Student: The target is a pyridoxamine 5'-phosphate oxidase N-terminal domain-containing protein from Actinomycetes.

Target sequence: MTGLTDDARRLAKGRNFASLTTLRADGSPTAQVMWVDCDDEHILINTEVHRLKYRHMRRDPRVAVLIIDQENPYSYAEIRGEVVEFILGPPARAHIDELSEKYFGRPYIAEQIESERVICRIRPATAPAGKTTA

Starting antibody Fv, numbered sequentially along each chain: VH: QVQLVQSGAEVKKPGASVKVSCKASGYDFTRKYIHWVRQAPGQGLEWMGRIFPGVGATKYAPRLQDRVTMTRDTSTSTVYMELSSLRSEDTAVYYCARLDIDLRYGSISFRYWGQGTTVTVSS VL: DVVMTQSPLSLPVTLGQPASISCKSSQSLLYSDGDNYLNWFQQRPGQSPRRLIYKASNRDSGVPDRFSGSGSGTDFTLKISRVEAEDVGVYYCMQSLQTPYTFGQGTRLEIK

Predicted complex (target, then binder):
């Protein structure tokens, strides 16, 4: 089962912000606002290798992603899952340009990159029987 | 299935303009770059520019930027390339192509191409 | 910009014989992940280009195994082990390491 609902895909593809929750070394959660994307089966988060959220996910891949509809904050999707792949290099660099176009209408400004870009591919956990989000 | 379908062949006189269309289907038109590439007879491929249809943002090859304009119509999922002040050296087949970032295989390429539009500039 | 240079520009080949096309880049296409961001395209007469090879050596879906890519850094090769009549056309290398993405001049393959 792929685990991404149609609502989660719609919200991730739209110009909506996500809250990404990662786990610190002591198991405590921390959350950051992120741009978000998806492919057919995974949530995609693009970040930099120097960021704490990247190091958290490298150590412990468990995450939660909450995507709130920018037009209706009562419409949202929660995706609990695990990071199953980190994609670096030219694909990650190209992907942040597509994201920047979505959110800012321009390619990502190269001078704002502080370390290598990385895509975190997040597999949704198997959904319980019953309803999914929204 | 991803498809890019272009408008038909055109014959133009020097000094005129041409506008070629590229209709996209089978994917979210607003989320992928569309590039334009041309090929003069017996020559290789020349990159002309790109557009991001979601917001209409463009970038053009410096050699052409004074003569090329790219636009889109999101309601018809169509991009347009207009080249003005045509010269005989603009005789070429013009292609639209979608940039594809395939994260499963880690590739970046023009995987999907339109069928091409022949533009002939002659007096 | 990364300049891509192909040789030969014209390649007459006898049916059933091997063919080899060279592509050189003005800078290394090898990324620190160990991959080379070099693509090969085939353009049959009257058709749009079709991707054959990505990341230097990986065949795209539906590409016959007589096509193979090799090389690393700045030097790359496309080989056809046994040329068939349907292989006539123009072949291009293209780098996708950095923007602007750039093509070689093309190699016209003909049956002699």
């Amino acid at each position: 089962m792929t685990g991404l609902t149609d609502d989660a895909r719609r919200l991730a593809k739209g110009r909506n912000f996500a809250s990404l929750t990662t786990l610190r070394a002591d198991g405590s959660p921390t959350a950051q606002v992120m741009w978000v994307d998806c492919d057919d089966e995974h949530i995609l988060i693009n970040t930099e290798v120097h960021r704490l959220k990247y190091r958290h996910m490298r150590r412990d891949p468990r995450v939660a992603v909450l995507i709130i509809d920018q037009e209706n904050p009562y419409s949202y999707a929660e995706i609990r899952g695990e990071v199953v792949e980190f994609i670096l290099g030219p694909p990650a660099r190209a992907h942040i340009d597509e994201l920047s176009e979505k959110y800012f209408g321009r390619p990502y400004i190269a001078e704002q990159i502080e370390s290598e870009r990385v895509i975190c591919r997040i597999r949704p956990a198997t959904a319980p029987a019953g309803k999914t989000t929204a | 299935q991803v498809q890019l379908v272009q408008s038909g062949a055109e014959v133009k006189k020097p000094g005129a303009s041409v506008k070629v269309s590229c209709k996209a289907s089978g994917y979210d038109f607003t989320r992928k770059y569309i590039h334009w590439v041309r090929q003069a007879p017996g020559q290789g491929l020349e990159w002309m520019g790109r557009i991001f249809p979601g917001v209409g943002a463009t970038k053009y090859a410096p050699r052409l930027q004074d003569r090329v304009t790219m636009t889109r119509d999101t309601s018809t999922s169509t991009v347009y390339m207009e080249l003005s002040s045509l010269r005989s050296e603009d005789t070429a087949v013009y292609y639209c192509a979608r940039l594809d970032i395939d994260l499963r295989y880690g590739s970046i390429s023009f995987r999907y191409w339109g069928q091409g539009t022949t533009v002939t500039v002659s007096s | 910009d990364v300049v891509m240079t192909q040789s030969p520009l014209s390649l007459p080949v006898t049916l059933g014989q091997p063919a080899s096309i060279s592509c050189k880049s003005s800078q290394s296409l090898l990324y620190s992940d160990g991959d080379n961001y070099l693509n090969w395209f085939q353009q049959r007469p009257g058709q749009s280009p079709r991707r054959l090879i990505y990341k230097a050596s990986n065949r795209d879906s539906g590409v016959p195994d007589r096509f193979s890519g090799s090389g690393s850094g700045t030097d790359f090769t496309l080989k056809i082990s046994r040329v068939e009549a349907e292989d006539v056309g123009v072949y291009y290398c293209m780098q996708s390491l950095q923007t602007p993405y750039t093509f070689g001049q093309g190699t016209r393959l003909e049956i002699k």

Tutor: All structures and binding effects here are model predictions, so experiments might show something different.

Student: What does VH K32N/Y33K, in CDR-H1, do?

Tutor: It is strongly disfavored by the calculation. In the starting design, our reference, VH Lys32 forms a salt bridge with target Glu98, while VH Tyr33 lies against that residue and hydrogen-bonds to Glu101 on the same helix. The variant cannot be placed reliably. Losing those interactions may be the cause, but either substitution could be responsible.

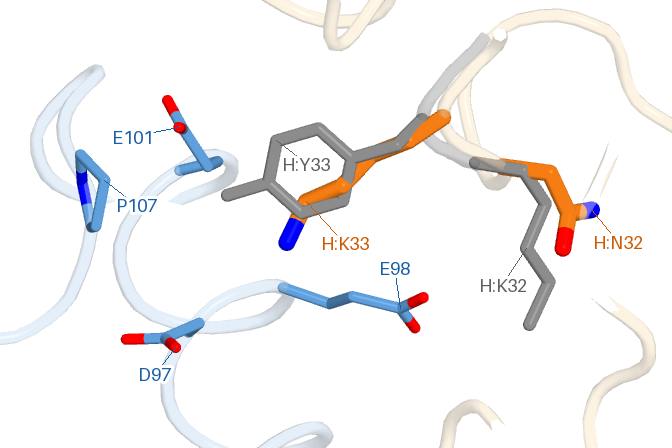
VH K32N/Y33K overlaid on the reference pose near target Glu98 and Glu101, with old side chains gray, new ones orange and target residues blue. Dashes in these pictures mark polar contacts in a single prediction; the description keeps to bonds found in a majority of the models.

Student: And VH R31K/F52L, spanning CDR-H1 and CDR-H2?

Tutor: This pair is also heavily disfavored. VH Arg31 makes a salt bridge with target Asp37 and a hydrogen bond to the backbone of target Lys13, and VH Phe52 rests against target Glu101. No dependable pose emerges, which suggests that keeping a positive charge and a hydrophobic side chain is not enough.

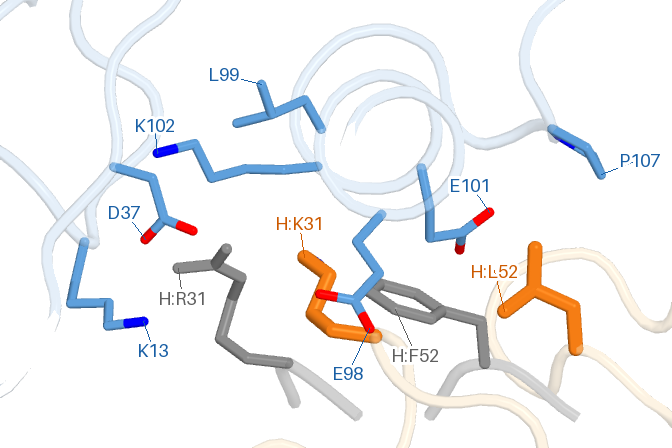
VH R31K/F52L with target Lys13, Asp37, Glu101 and Lys102.

Student: How does VH G106I in CDR-H3 fare?

Tutor: The calculation disfavors it. VH Gly106 only grazes target Pro91, and the variant's placement is uncertain. With so little contact to lose, the loop may need glycine's small size or backbone freedom.

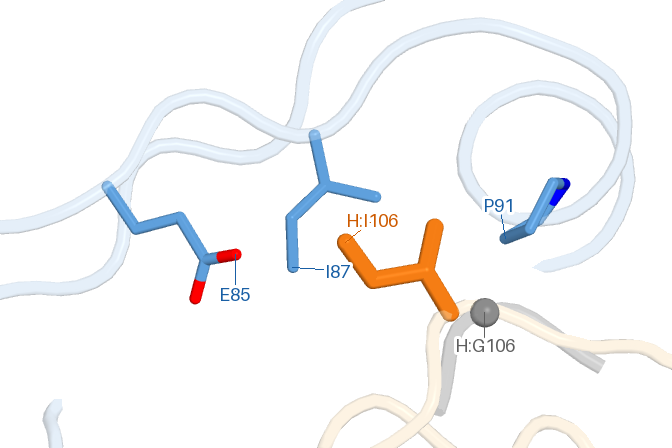
VH G106I near target Glu85, Ile87 and Pro91.

Student: What about VH G106F with VL Y31S/S96W?

Tutor: That trial is disfavored by a wide margin. VL Tyr31 in CDR-L1 covers target loop residues Gly89 and Pro90 and hydrogen-bonds to target Glu116, a span serine probably cannot match. The other substitutions add large rings where VH Gly106 and VL Ser96 skim target Pro91 and Pro90, respectively. There is no trustworthy pose, and the three effects cannot be separated.

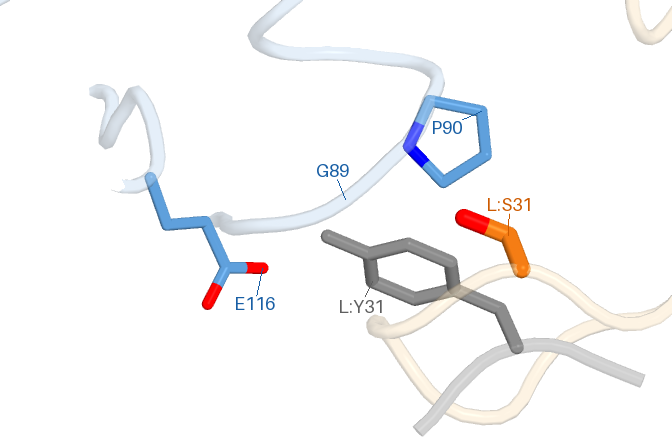
VL Y31S overlaid on the reference pose beside target Gly89, Pro90 and Glu116.

Student: What happens with VH I108V, in CDR-H3?

Tutor: It is favored by the calculation and becomes the reference. Valine keeps isoleucine's packing against target Pro90 and Pro91 and adds Ala94 on the same helix, although VH Arg31 no longer packs against target Lys102. Having one carbon fewer may let the loop settle closer to the helix.

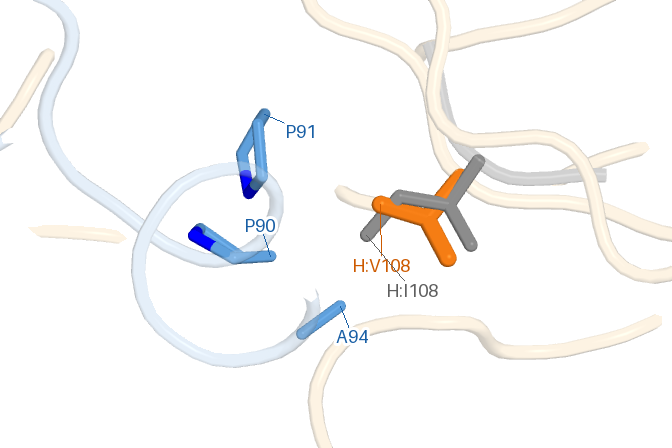
VH I108V with target Pro90, Pro91 and Ala94.

Student: And VH L99Y, in the same loop?

Tutor: The calculation strongly disfavors it. VH Leu99 just brushes target Glu98, and the tyrosine variant has no reliable placement. That faint contact explains little, though a larger ring might crowd the base of the loop.

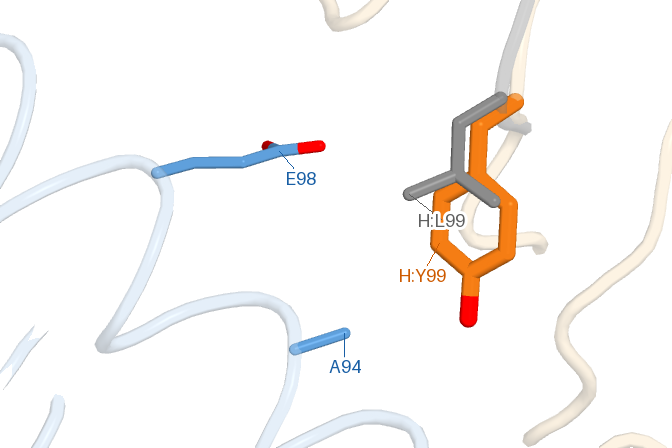
VH L99Y near target Ala94 and Glu98.

Student: What comes of VH Y33K/F52E/L103Y?

Tutor: It is sharply disfavored. In the reference, VH Tyr33 and Phe52 both lie against target Glu98 and Glu101, while VH Leu103 meets the hydrophobic target residues Leu44 and Ile87. The variant's pose is unresolved. Exchanging two rings for charged groups could cost packing, as could enlarging the leucine, but none is tested alone here.

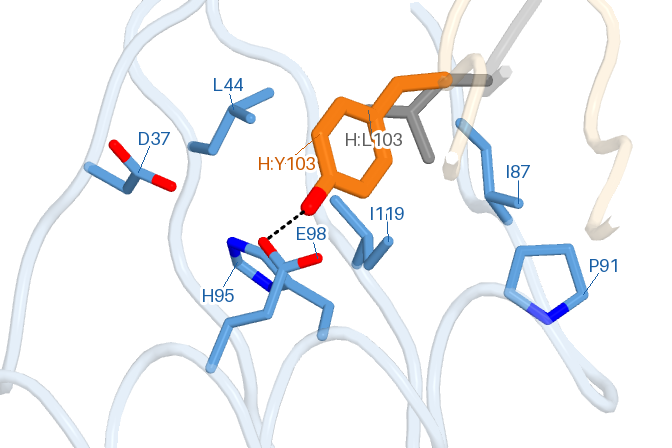
VH L103Y with target Leu44, Ile87, His95 and Ile119.

Student: How about VH F52R by itself?

Tutor: It is strongly disfavored. The phenyl ring that sits against target Glu98 and Glu101 is gone, and no convincing pose remains. Arginine might seem a natural partner for glutamates, but they also have nonpolar stems that a ring can cover. A need for that ring would fit the leucine and glutamate variants too.

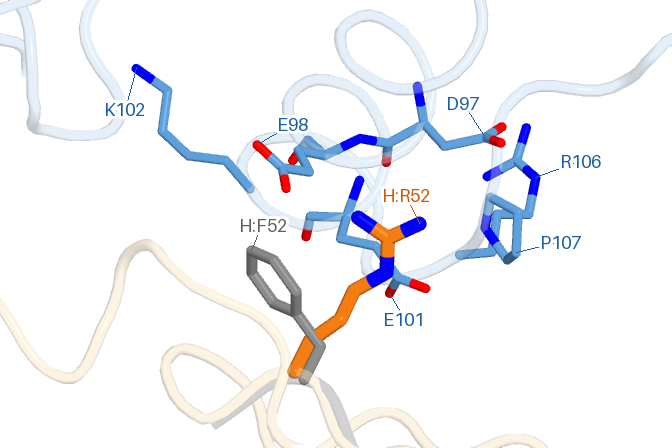
VH F52R overlaid on the reference pose near target Glu98, Glu101 and Lys102.

Student: What does VH R31S/A57V with VL A56V do?

Tutor: The combination is disfavored by the calculation. VH Ser31 gives up arginine's salt bridge to target Asp37 and its packing against target Lys13, leaving a glancing contact with target Glu98. VH Val57, like alanine, hardly reaches target Glu101 and Gly105, and VL position 56 has no stable contact either way. Losing arginine is the likeliest cause, though it is not isolated.

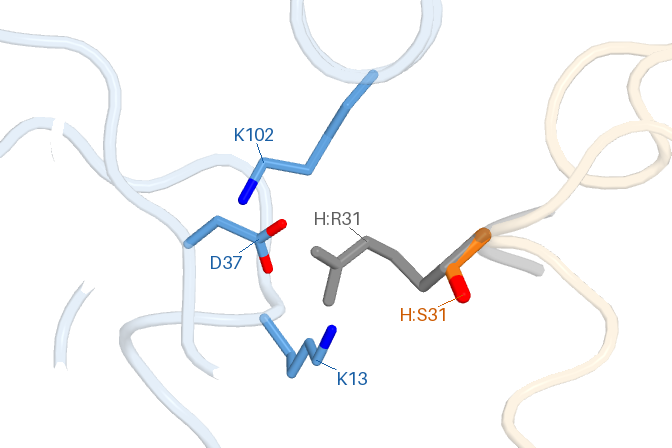
VH R31S with target Lys13, Asp37 and Lys102.

Student: And VH A57S, in CDR-H2?

Tutor: The calculation strongly favors it, making this the new reference. Alanine only skims target Glu101 and Gly105, whereas serine hydrogen-bonds to Glu101. The gain plausibly comes from giving that acidic residue a hydroxyl partner with very little added bulk.

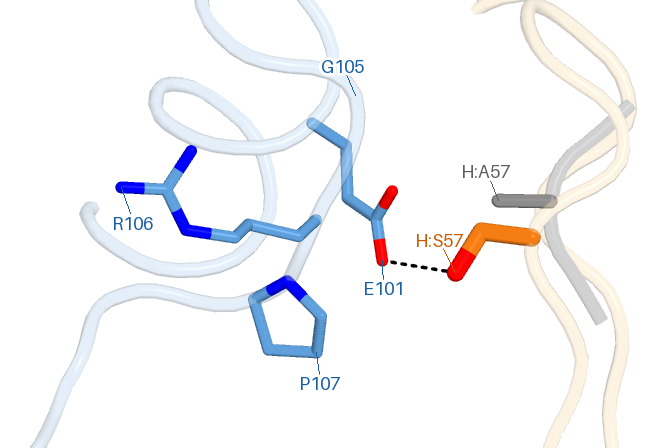
VH A57S beside target Glu101 and Gly105.

Student: How does VH L103W/V108W compare?

Tutor: It is heavily disfavored. VH Leu103 nestles against target Leu44, Ile87 and Ile119, all on strands, and VH Val108 against target Pro90, Pro91 and Ala94. With both tryptophans, the antibody cannot be positioned with confidence. At least one of these sites probably lacks room for so large a ring.

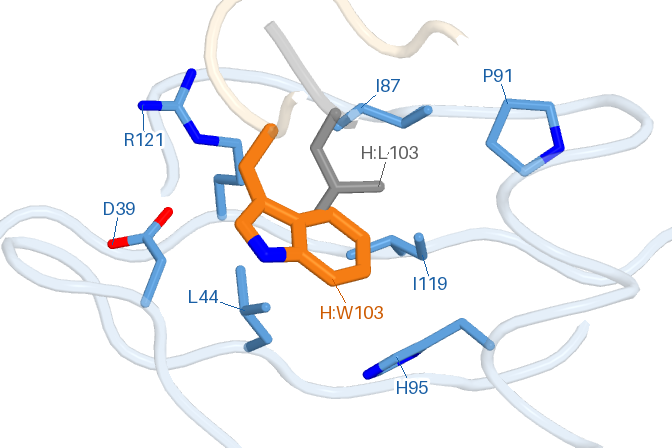
VH L103W with target Leu44, Ile87 and Ile119.

Student: What about VL Y37M, in CDR-L1?

Tutor: This substitution is disfavored by a large margin. VL Tyr37 contacts both target Pro90 and Pro91, while methionine retains only Pro90. Aromatic faces pair well with proline rings, and a flexible chain seems a poor replacement.

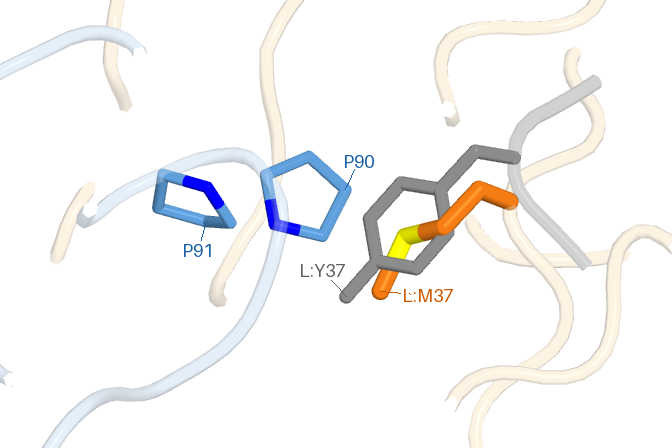
VL Y37M beside target Pro90 and Pro91.

Student: What is the result for VH V55S with VL L97Y?

Tutor: The pair is favored, and both enter the reference. VH Ser55 keeps valine's contact with target Gly105 and adds a hydrogen bond to target Glu101. VL Tyr97, like leucine, only grazes target Pro90, while VL Tyr31 gains packing against target Leu88. The new hydrogen bond is an appealing explanation, but neither substitution can be credited alone.

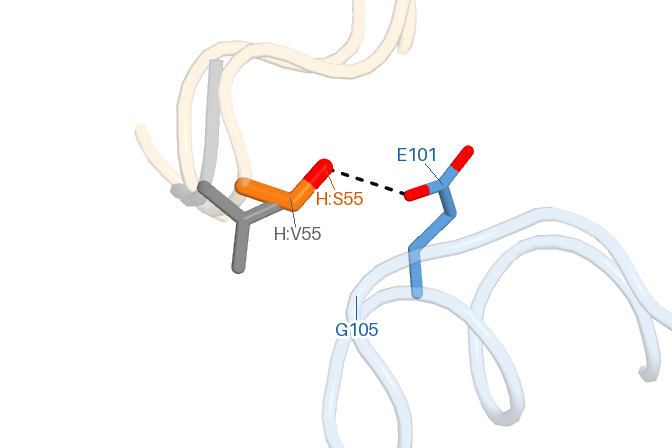
VH V55S with target Glu101 and Gly105.

Student: And VL D33N/Q98E/T99D, across CDR-L1 and CDR-L3?

Tutor: The calculation favors this set, so all three are carried forward. None of these positions holds a lasting contact with the target before or after, so the contacts do not explain the result.

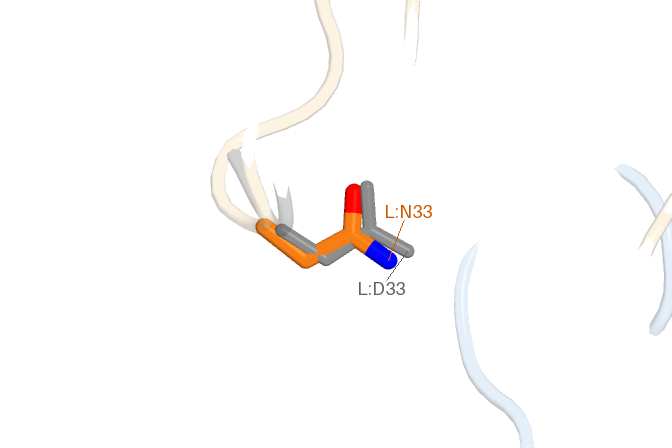
VL D33N, with no target residue near enough to draw.

Student: What does VH Y33R do?

Tutor: It is strongly disfavored by the calculation. Tyrosine's packing against target Glu98 and Glu101 and its hydrogen bond to Glu101 give way to a hydrogen bond with the backbone of target Ala94. VH Phe52 picks up target Asp97, while VH Arg31 loses its packing against target Lys13. As the lysine variants also suggest, positive charge seems unable to replace a ring bearing a hydroxyl.

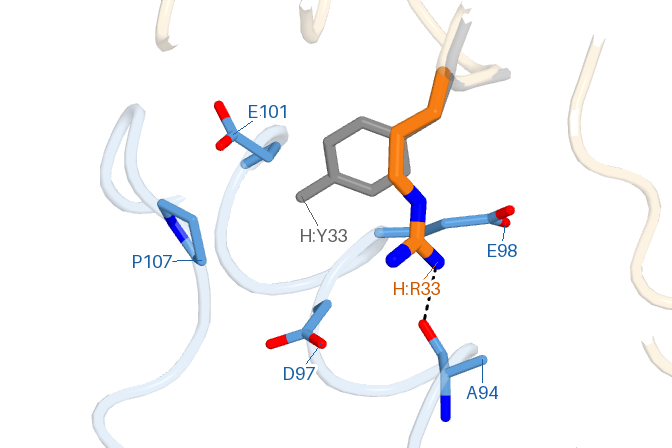
VH Y33R with target Ala94, Asp97, Glu98 and Glu101.

Student: How does VH R31S with VL Y31F/Y37L fare?

Tutor: It is disfavored, and the reference stands. VH Ser31 again loses the salt bridge to target Asp37. VL Phe31 preserves the ring's packing but lacks the hydroxyl that bonds to target Glu116, and the hydrogen bond to the target Gly89 backbone also goes. VL Leu37 keeps target Pro90 but loses Pro91. Any of these losses could contribute.

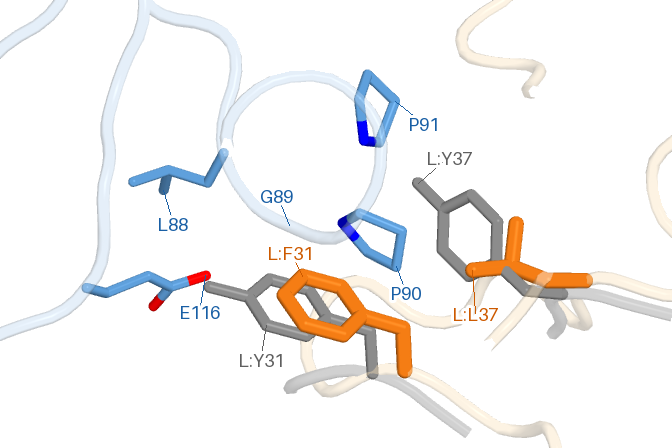
VL Y31F/Y37L with target Leu88, Gly89, Pro90, Pro91 and Glu116.

Student: Which design ranks highest overall?

Tutor: The one carrying VH V55S/A57S/I108V and VL D33N/L97Y/Q98E/T99D. The calculation strongly favors it over the start, and its interface is predicted with confidence.

Its sequence: VH: QVQLVQSGAEVKKPGASVKVSCKASGYDFTRKYIHWVRQAPGQGLEWMGRIFPGSGSTKYAPRLQDRVTMTRDTSTSTVYMELSSLRSEDTAVYYCARLDIDLRYGSVSFRYWGQGTTVTVSS VL: DVVMTQSPLSLPVTLGQPASISCKSSQSLLYSNGDNYLNWFQQRPGQSPRRLIYKASNRDSGVPDRFSGSGSGTDFTLKISRVEAEDVGVYYCMQSYEDPYTFGQGTRLEIK

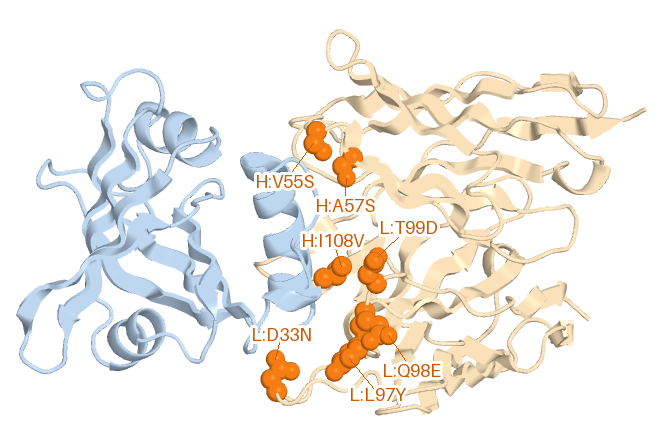
The whole final complex, with the target pale blue, the binder pale orange and side chains that differ from the start as orange spheres.

Student: So what does this target want from a binder?

Tutor: Around target Glu98 and Glu101, the predictions favor rings and hydroxyls: VH Tyr33 and Phe52 for packing, with VH Tyr33, Ser55 and Ser57 hydrogen-bonding to Glu101. Of the serines, only Ser57 is supported by a single substitution. Positive charge has a modelled role at VH Lys32, opposite target Glu98, and VH Arg31, opposite target Asp37.

On the hydrophobic surface, they favor modest aliphatic side chains: VH Leu103 against target Leu44, Ile87 and Ile119, and VH Val108 against target Pro90, Pro91 and Ala94. VH Ile101 also lies along that helix, though no trial varies it. Tyrosines complete the interface, with VL Tyr37 over both prolines and VL Tyr31 bonding to target Gly89 and Glu116.

The predictions argue against trading VH Tyr33 or Phe52 for charged residues, removing the ring at VL position 37, or enlarging VH Leu99 or Gly106. From combined substitutions only, they also discourage shortening VH Arg31 and placing bulky aromatics at VH positions 103 and 108.